The target is a site-specific integrase from Streptosporangiaceae, or possibly one domain of it. The site is a largely helical surface with a nonpolar middle, bordered by loops that carry charged and polar residues.

Target sequence: MRGVRSPEVTAKIARHLQRFATWLADGLGHDRLSAVTPREVAAWRDHLAAAGNRGRDRRAAPMAAATVNNHLAHVSALFTWITAHAPDGLLRHGDPTKRVTLLPLAAP

The starting design is a 76-residue minibinder that lays two helices across this site: MSEEEREEKLEIIKELLEDQRLLKRLYDYVKELKNEEEDEMDEETEEELKKILKLLEKRFKKIKKRNFKIIKKLLQ

Predicted structure:
């Protein structure tokens, strides 16, 4: 797995994961990674699509569907990593990203 | 304190510690991603990743401190 992504992509992944952690605490009102449901991940997807670029800049364009889907993919990779590396990790709903539908991409 | 009340408190403590441990795993994952690319990383990108790790650590410390207060109160 070494050397397959650029440092810029790595930083992007880290930003997306930090946003997810903030959403758990501030958006959902809990900080329980073990209890995240597919419905809550879908709510995050929808939040990103509606307001994801507008935190500091209220005039920013809506987040593109492909960018929202990248956020979901990076969180899915986190849950895959947890499952593989955490023998005592107890995900109550399994990987909550597996049942979440991606946003349709705009036609070319 | 009733037996039912004791069981409820222990379950709350267990849930708090499980989430605390999983938040630590999020930090560890991001740190592992950074370490995998460290030799190829420019100074600006490295500083961004250090800043993100610091924010995650701060969140972990905040939650750990809050959980300690809750657990201490439950055990009194």
């Amino acid at each position: 797995m070494r050397g397959v992504r650029s440092p810029e992509v790595t930083a992007k992944i880290a930003r997306h994961l930090q946003r997810f952690a903030t959403w758990l605490a501030d958006g959902l009102g809990h900080d329980r990674l073990s209890a995240v449901t597919p419905r809550e991940v879908a709510a995050w997807r929808d939040h990103l699509a509606a307001a994801g670029n507008r935190g500091r800049d209220r005039r920013a364009a809506p987040m593109a569907a492909a960018t929202v889907n990248n956020h979901l993919a990076h969180v899915s990779a986190l849950f895959t990593w947890i499952t593989a590396h955490a023998p005592d990790g107890l995900l109550r709903h399994g990987d909550p990203t597996k049942r979440v539908t991606l946003l349709p991409l705009a036609a070319p | 304190m009733s037996e039912e009340e004791r069981e409820e408190k222990l379950e709350i403590i267990k849930e708090l510690l499980e989430d605390q441990r999983l938040l630590k795993r999020l930090y560890d994952y991001v740190k592992e991603l950074k370490n995998e690319e460290e030799d190829e990383m420019d100074e600006e990108t490295e500083e961004e990743l250090k800043k993100i790790l610091k924010l995650l650590e701060k969140r972990f410390k905040k939650i750990k401190k809050r959980n300690f207060k809750i657990i201490k109160k439950l055990l009194q």

All structures and outcomes here are computed, reflecting a model's assessment of the interface rather than any measurement. Each variant is made from the working design, the best so far, and compared with it.

## Variant 1: D19L + L33M

Both edits fall in the binder's first helix. Asp19 forms a salt bridge with target Arg32 and hydrogen bonds with target Leu33 and Ser34, though it lies near the like-charged Asp31. The binder's own Leu33 rests against target Ile13.

The variant ranks worse and is dropped. The model cannot place it reliably, perhaps because leucine cannot accept the hydrogen bonds that the target loop offers, but the two edits are not separated.

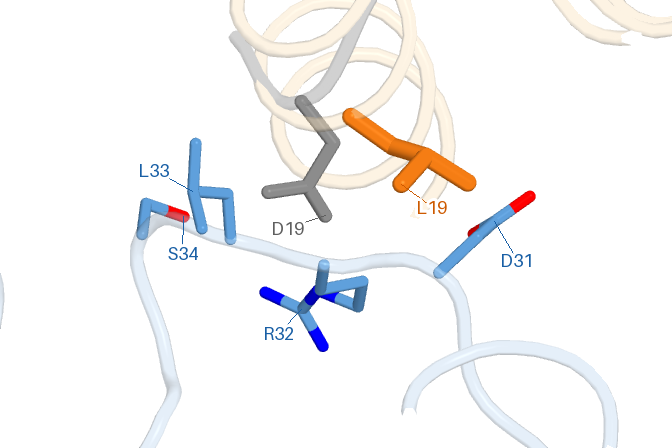
D19L overlaid on the earlier design's pose, with the old side chain gray, the new one orange and target Asp31, Arg32, Leu33 and Ser34 blue. Each close-up shows one of several predicted models, with close polar atoms joined by dashes; the description keeps to bonds found in a majority of the models.

## Variant 2: L23Y + E32M

In the first helix, Leu23 has no lasting contact with the target, while Glu32 hydrogen-bonds to target Trp81.

The modelled interaction gets much stronger, and this becomes the working design. Tyr23 reaches target Ala21 and Leu33, and Met32 lies against the Trp81 ring. Both probably bury more nonpolar surface, though this comparison cannot divide the credit.

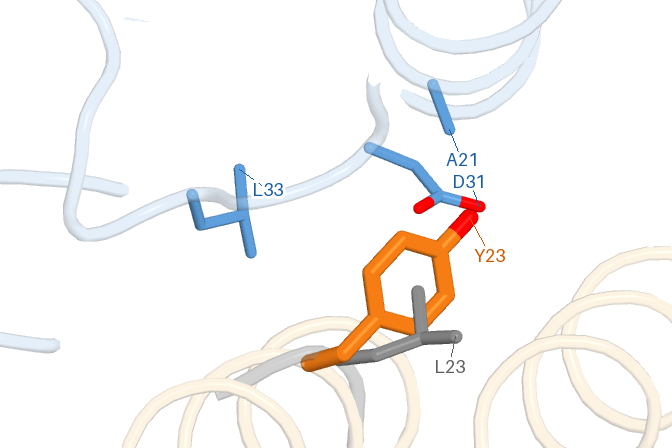
L23Y beside target Ala21, Asp31 and Leu33.

## Variant 3: L22I + Y29V

Binder Leu22 nestles among target Leu33, Ser34, Ile82 and Leu90. Two turns along, Tyr29 meets target Leu17, Leu78 and Trp81.

This pair ranks far worse, and no dependable binding arrangement emerges. Valine is much smaller than tyrosine, and both new residues branch next to the backbone, which suits helices less well. Either effect could disturb the central packing.

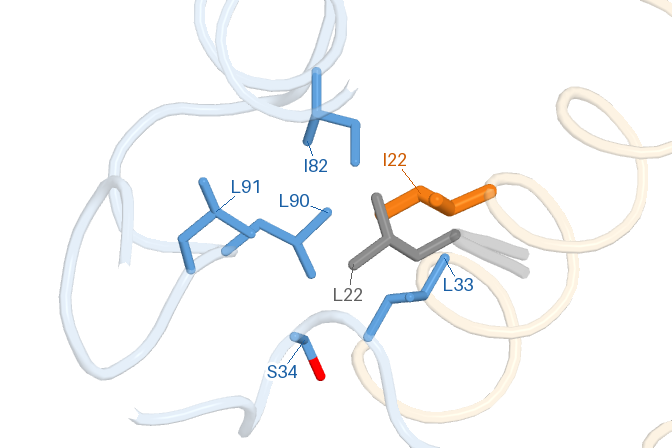
L22I among target Leu33, Ser34, Ile82, Leu90 and Leu91.

## Variant 4: L33M + R59K

Binder Leu33 contacts target Ile13, and Arg59, in the second helix, leans on target Ala21.

Together the edits are predicted to be deleterious. Yet Met33 keeps Ile13 and adds target Arg5, Lys59 forms a salt bridge with target Asp31, and binder Tyr23 also engages Asp31. These added contacts do not explain the decline.

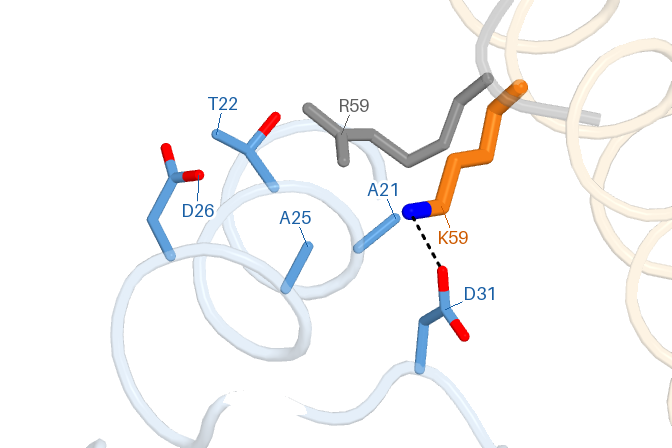
R59K with target Ala21, Thr22, Ala25, Asp26 and Asp31.

## Variant 5: L33K

Here binder Leu33, the partner of target Ile13, changes alone.

The modelled interaction becomes much weaker. Lys33 loses Ile13 and only grazes target Thr10, and Tyr23's new contacts with target Asp31 do not compensate. A charged side chain seems poorly suited to covering this hydrophobic spot.

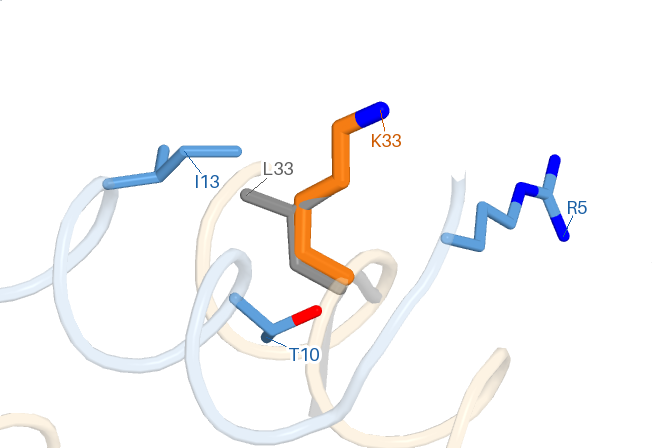
L33K near target Arg5, Thr10 and Ile13.

## Variant 6: E37M + E57F

Glu37, late in the first helix, lies along target Arg5, Ser6 and Pro7. Glu57, in the second, has no consistent target partner.

The variant ranks far better, and both edits join the working design. Met37 touches the same residues, Phe57 stays off the interface, binder Tyr23 gains a hydrogen bond to the backbone of target Asp31, and binder Arg25 loses one to that of target His85. Methionine may suit the proline ring better than a carboxylate does, but the contacts do not clearly explain so large a gain, and neither edit is isolated.

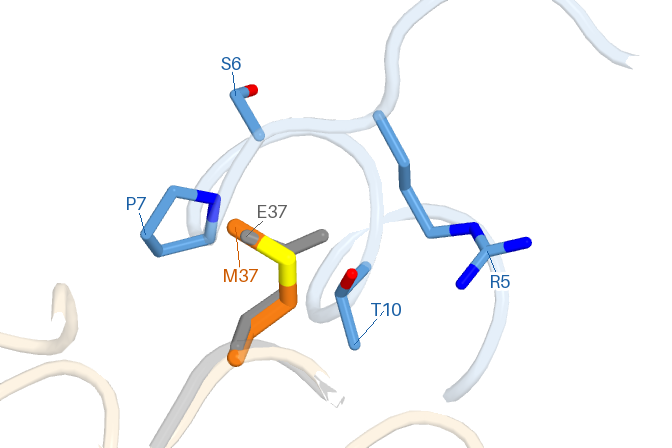
E37M alongside target Arg5, Ser6, Pro7 and Thr10.

## Variant 7: D28Y

Asp28, in the first helix, only brushes target Trp81.

With tyrosine here, the design ranks worse. The new ring finds no stable contact, so its bulk apparently adds nothing to the interface. Why it does harm is unclear.

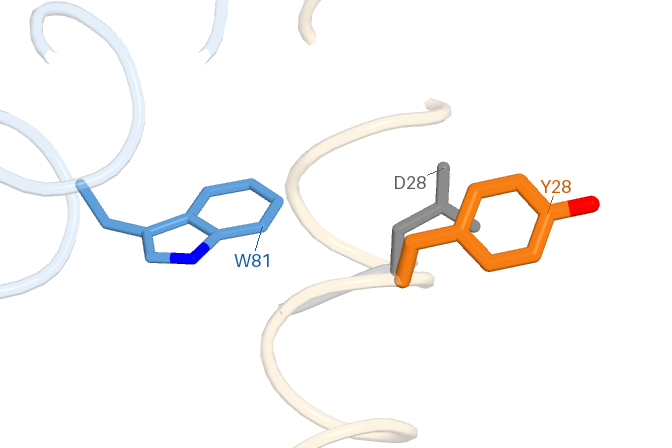
D28Y and target Trp81.

## Variant 8: L26E

Binder Leu26 sits against target Leu17 and Leu78, in the middle of the site.

The edit is predicted to be strongly deleterious, and the binder's placement becomes uncertain. The likely cause is the cost of stripping water from a carboxylate and burying it among nonpolar side chains.

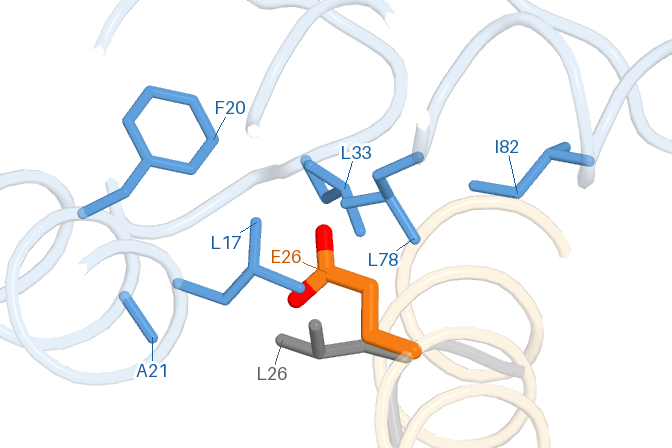
L26E overlaid on the earlier design's pose, amid target Leu17, Phe20, Ala21, Leu33, Leu78 and Ile82.

## Variant 9: E36D

Glu36, near the end of the first helix, forms a salt bridge with target Arg5.

The ranking is essentially unchanged, and the working design keeps Glu36. The shorter Asp36 retains the charge but scarcely reaches Arg5, suggesting that a close salt bridge here contributes little.

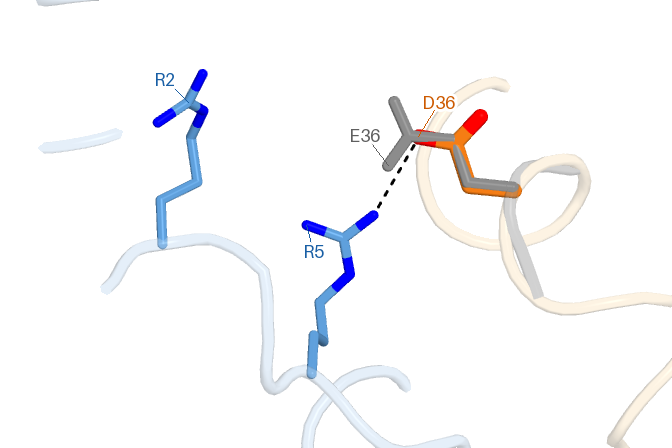
E36D with target Arg2 and Arg5.

## Variant 10: R21Q + R66N

Binder Arg21 pairs with the opposite charge of target Asp88. Arg66, in the second helix, skims target His30, Asp31 and Arg32.

The modelled interaction gets weaker. Neither new residue holds a contact, although binder Arg25 regains its bond to target His85 and binder Glu40 meets target Pro7. Removing positive charge near the target's aspartates may be the cost, at either position or both.

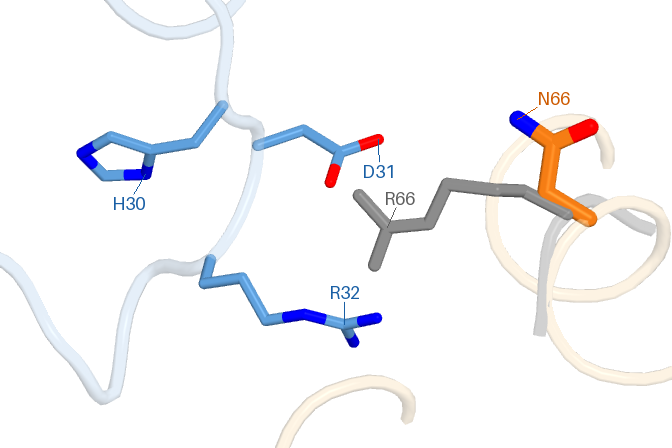
R66N near target His30, Asp31 and Arg32.

## Variant 11: Y29V

This edit now appears alone, replacing the binder ring that spans target Leu17, Leu78 and Trp81.

It ranks far worse, with no trustworthy docked structure. The edit is thus damaging without L22I, probably because valine is too short to cover this hydrophobic patch.

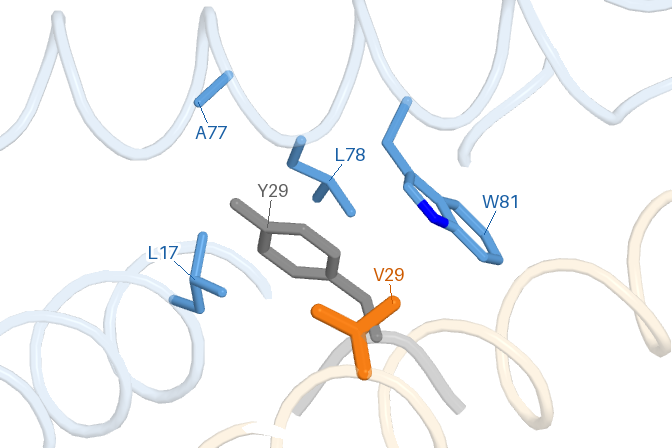
Y29V with target Leu17, Ala77, Leu78 and Trp81.

## Variant 12: R21F + R59L

Binder Arg21 has its salt bridge to target Asp88, while binder Arg59 now makes only glancing contact with target Ala21, Thr22, Ala25 and Asp31.

The combination is predicted to be deleterious. Phe21 trades the salt bridge for contact with target Pro87 and Leu90, Leu59 hardly reaches Ala21, and binder Ile63 loses Asp31. The new packing may not repay the lost charges, though neither edit can be blamed alone.

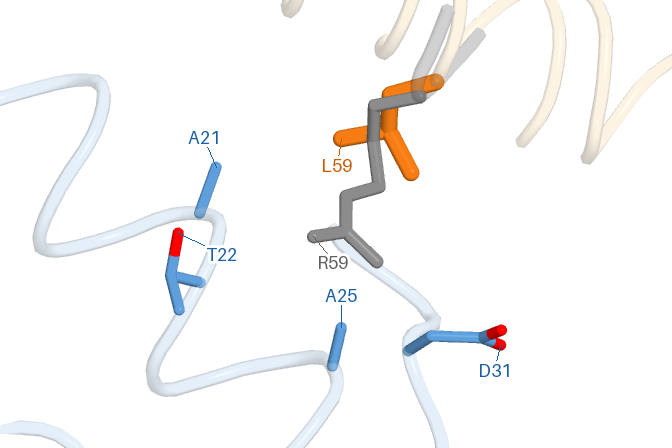
R59L beside target Ala21, Thr22, Ala25 and Asp31.

## Variant 13: K34Y

Lys34, in the first helix, is only just in contact with target Thr10.

The edit is predicted to be neutral and is not kept. Tyr34 touches Thr10 just as lightly, while binder Leu22 picks up target Leu91. Position 34 seems too peripheral for this swap to matter.

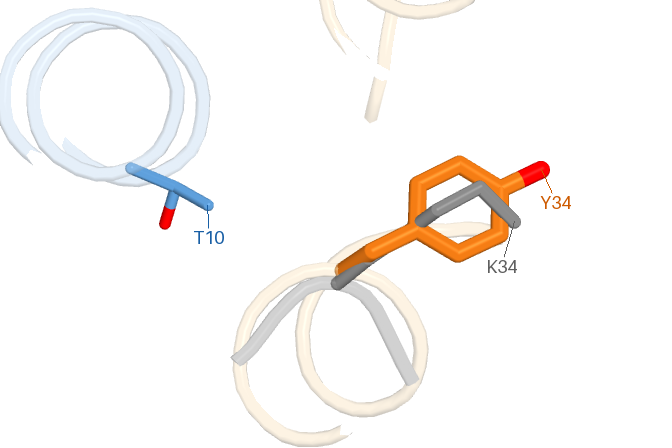
K34Y and target Thr10.

## Variant 14: D19E + E36K

Binder Asp19 hydrogen-bonds to the backbone of target Leu33 and Ser34 and to the serine side chain. Binder Glu36 pairs with target Arg5.

A much weaker modelled interaction results. Glu19 preserves those hydrogen bonds but shifts its packing from Ser34 to Leu33, Lys36 has no regular partner, and binder Ile63 loses target Asp31. Since E36D is tolerated, the missing salt bridge alone is an unlikely cause. Repulsion between Lys36 and Arg5, or strain from the longer Glu19, is more plausible.

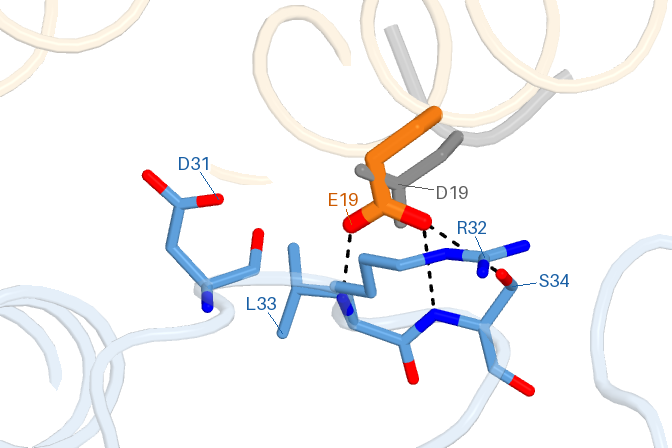
D19E at target Asp31, Arg32, Leu33 and Ser34.

## Variant 15: Y23L

This edit restores the starting residue. Binder Tyr23 lies against target Asp31 and Leu33, hydrogen-bonding to the backbone and side chain of Asp31.

The reversion ranks far worse. Leu23 makes only faint contact with Asp31, and binder Asp19 loses part of its hold on target Leu33 and Ser34. This isolates the value of Tyr23, whose reach and hydroxyl appear to secure the binder against the loop.

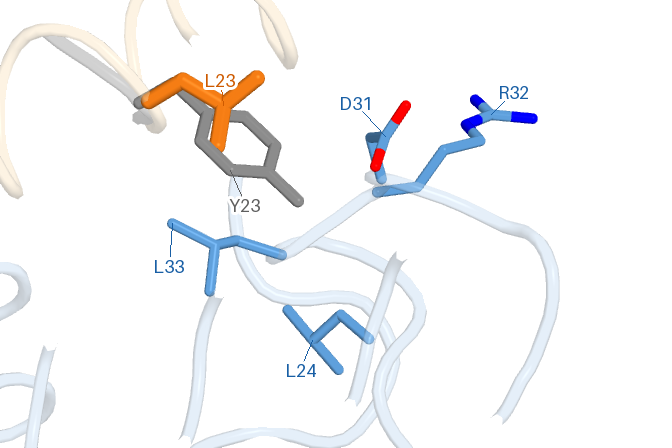
Y23L with target Leu24, Asp31, Arg32 and Leu33.

## Variant 16: R25L

Arg25, in the first helix, rests on target Trp81 and Ala86 and forms a salt bridge with target Asp88.

The edit is predicted to be beneficial and is kept. Leu25 fits against target Trp81 and Ile82, and binder Leu22 gains target Leu91, while binder Ile63 loses target Asp31. Extending the hydrophobic center apparently outweighs the lost salt bridge.

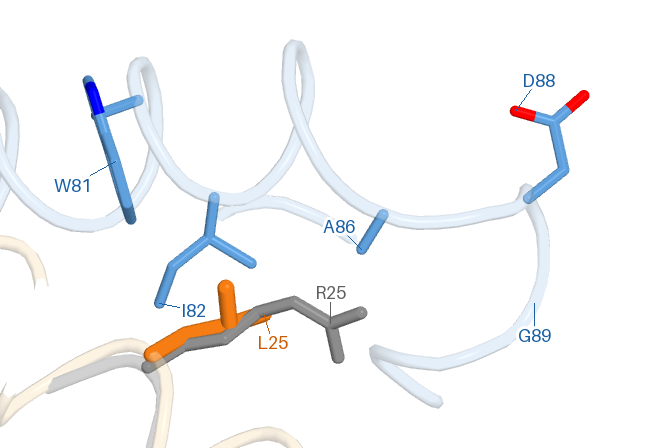
R25L among target Trp81, Ile82, Ala86, Asp88 and Gly89.

## The final design

Variant 16 is the best overall. It carries L23Y + R25L + E32M + E37M + E57F and ranks far better than the start, with a confidently predicted interface.

Final sequence: MSEEEREEKLEIIKELLEDQRLYKLLYDYVKMLKNEMEDEMDEETEEELKKILKLLFKRFKKIKKRNFKIIKKLLQ

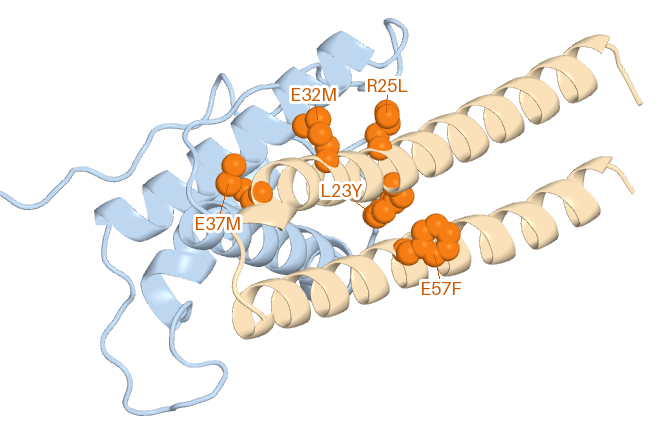
The final complex, with the target pale blue, the binder pale orange and side chains that differ from the start as orange spheres.

## What this target wants

The predictions favor a hydrophobic face on the binder's first helix. Leu26 and the large ring of Tyr29 cover target Leu17 and Leu78, Leu25 covers target Trp81 and Ile82, and binder Leu33 covers target Ile13. Binder Leu22, Met32 and Met37 extend this face, although their evidence comes only from paired edits, as does that for Phe57 outside the interface.

At the target loop from Asp31 to Ser34, the predictions favor hydrogen-bonding side chains: tyrosine at binder position 23 and, less certainly, aspartate at 19. Individual salt bridges seem more negotiable, since either acid serves at binder position 36 and the final design has no bridge to target Asp88.

The changes to avoid are charge at binder positions 26 and 33 and smaller aliphatic residues in place of tyrosine at 23 and 29. Paired edits also caution against reversing the charge at 36 or replacing the arginines at 21, 59 and 66. Tyrosines at the marginal positions 28 and 34 bring no predicted benefit.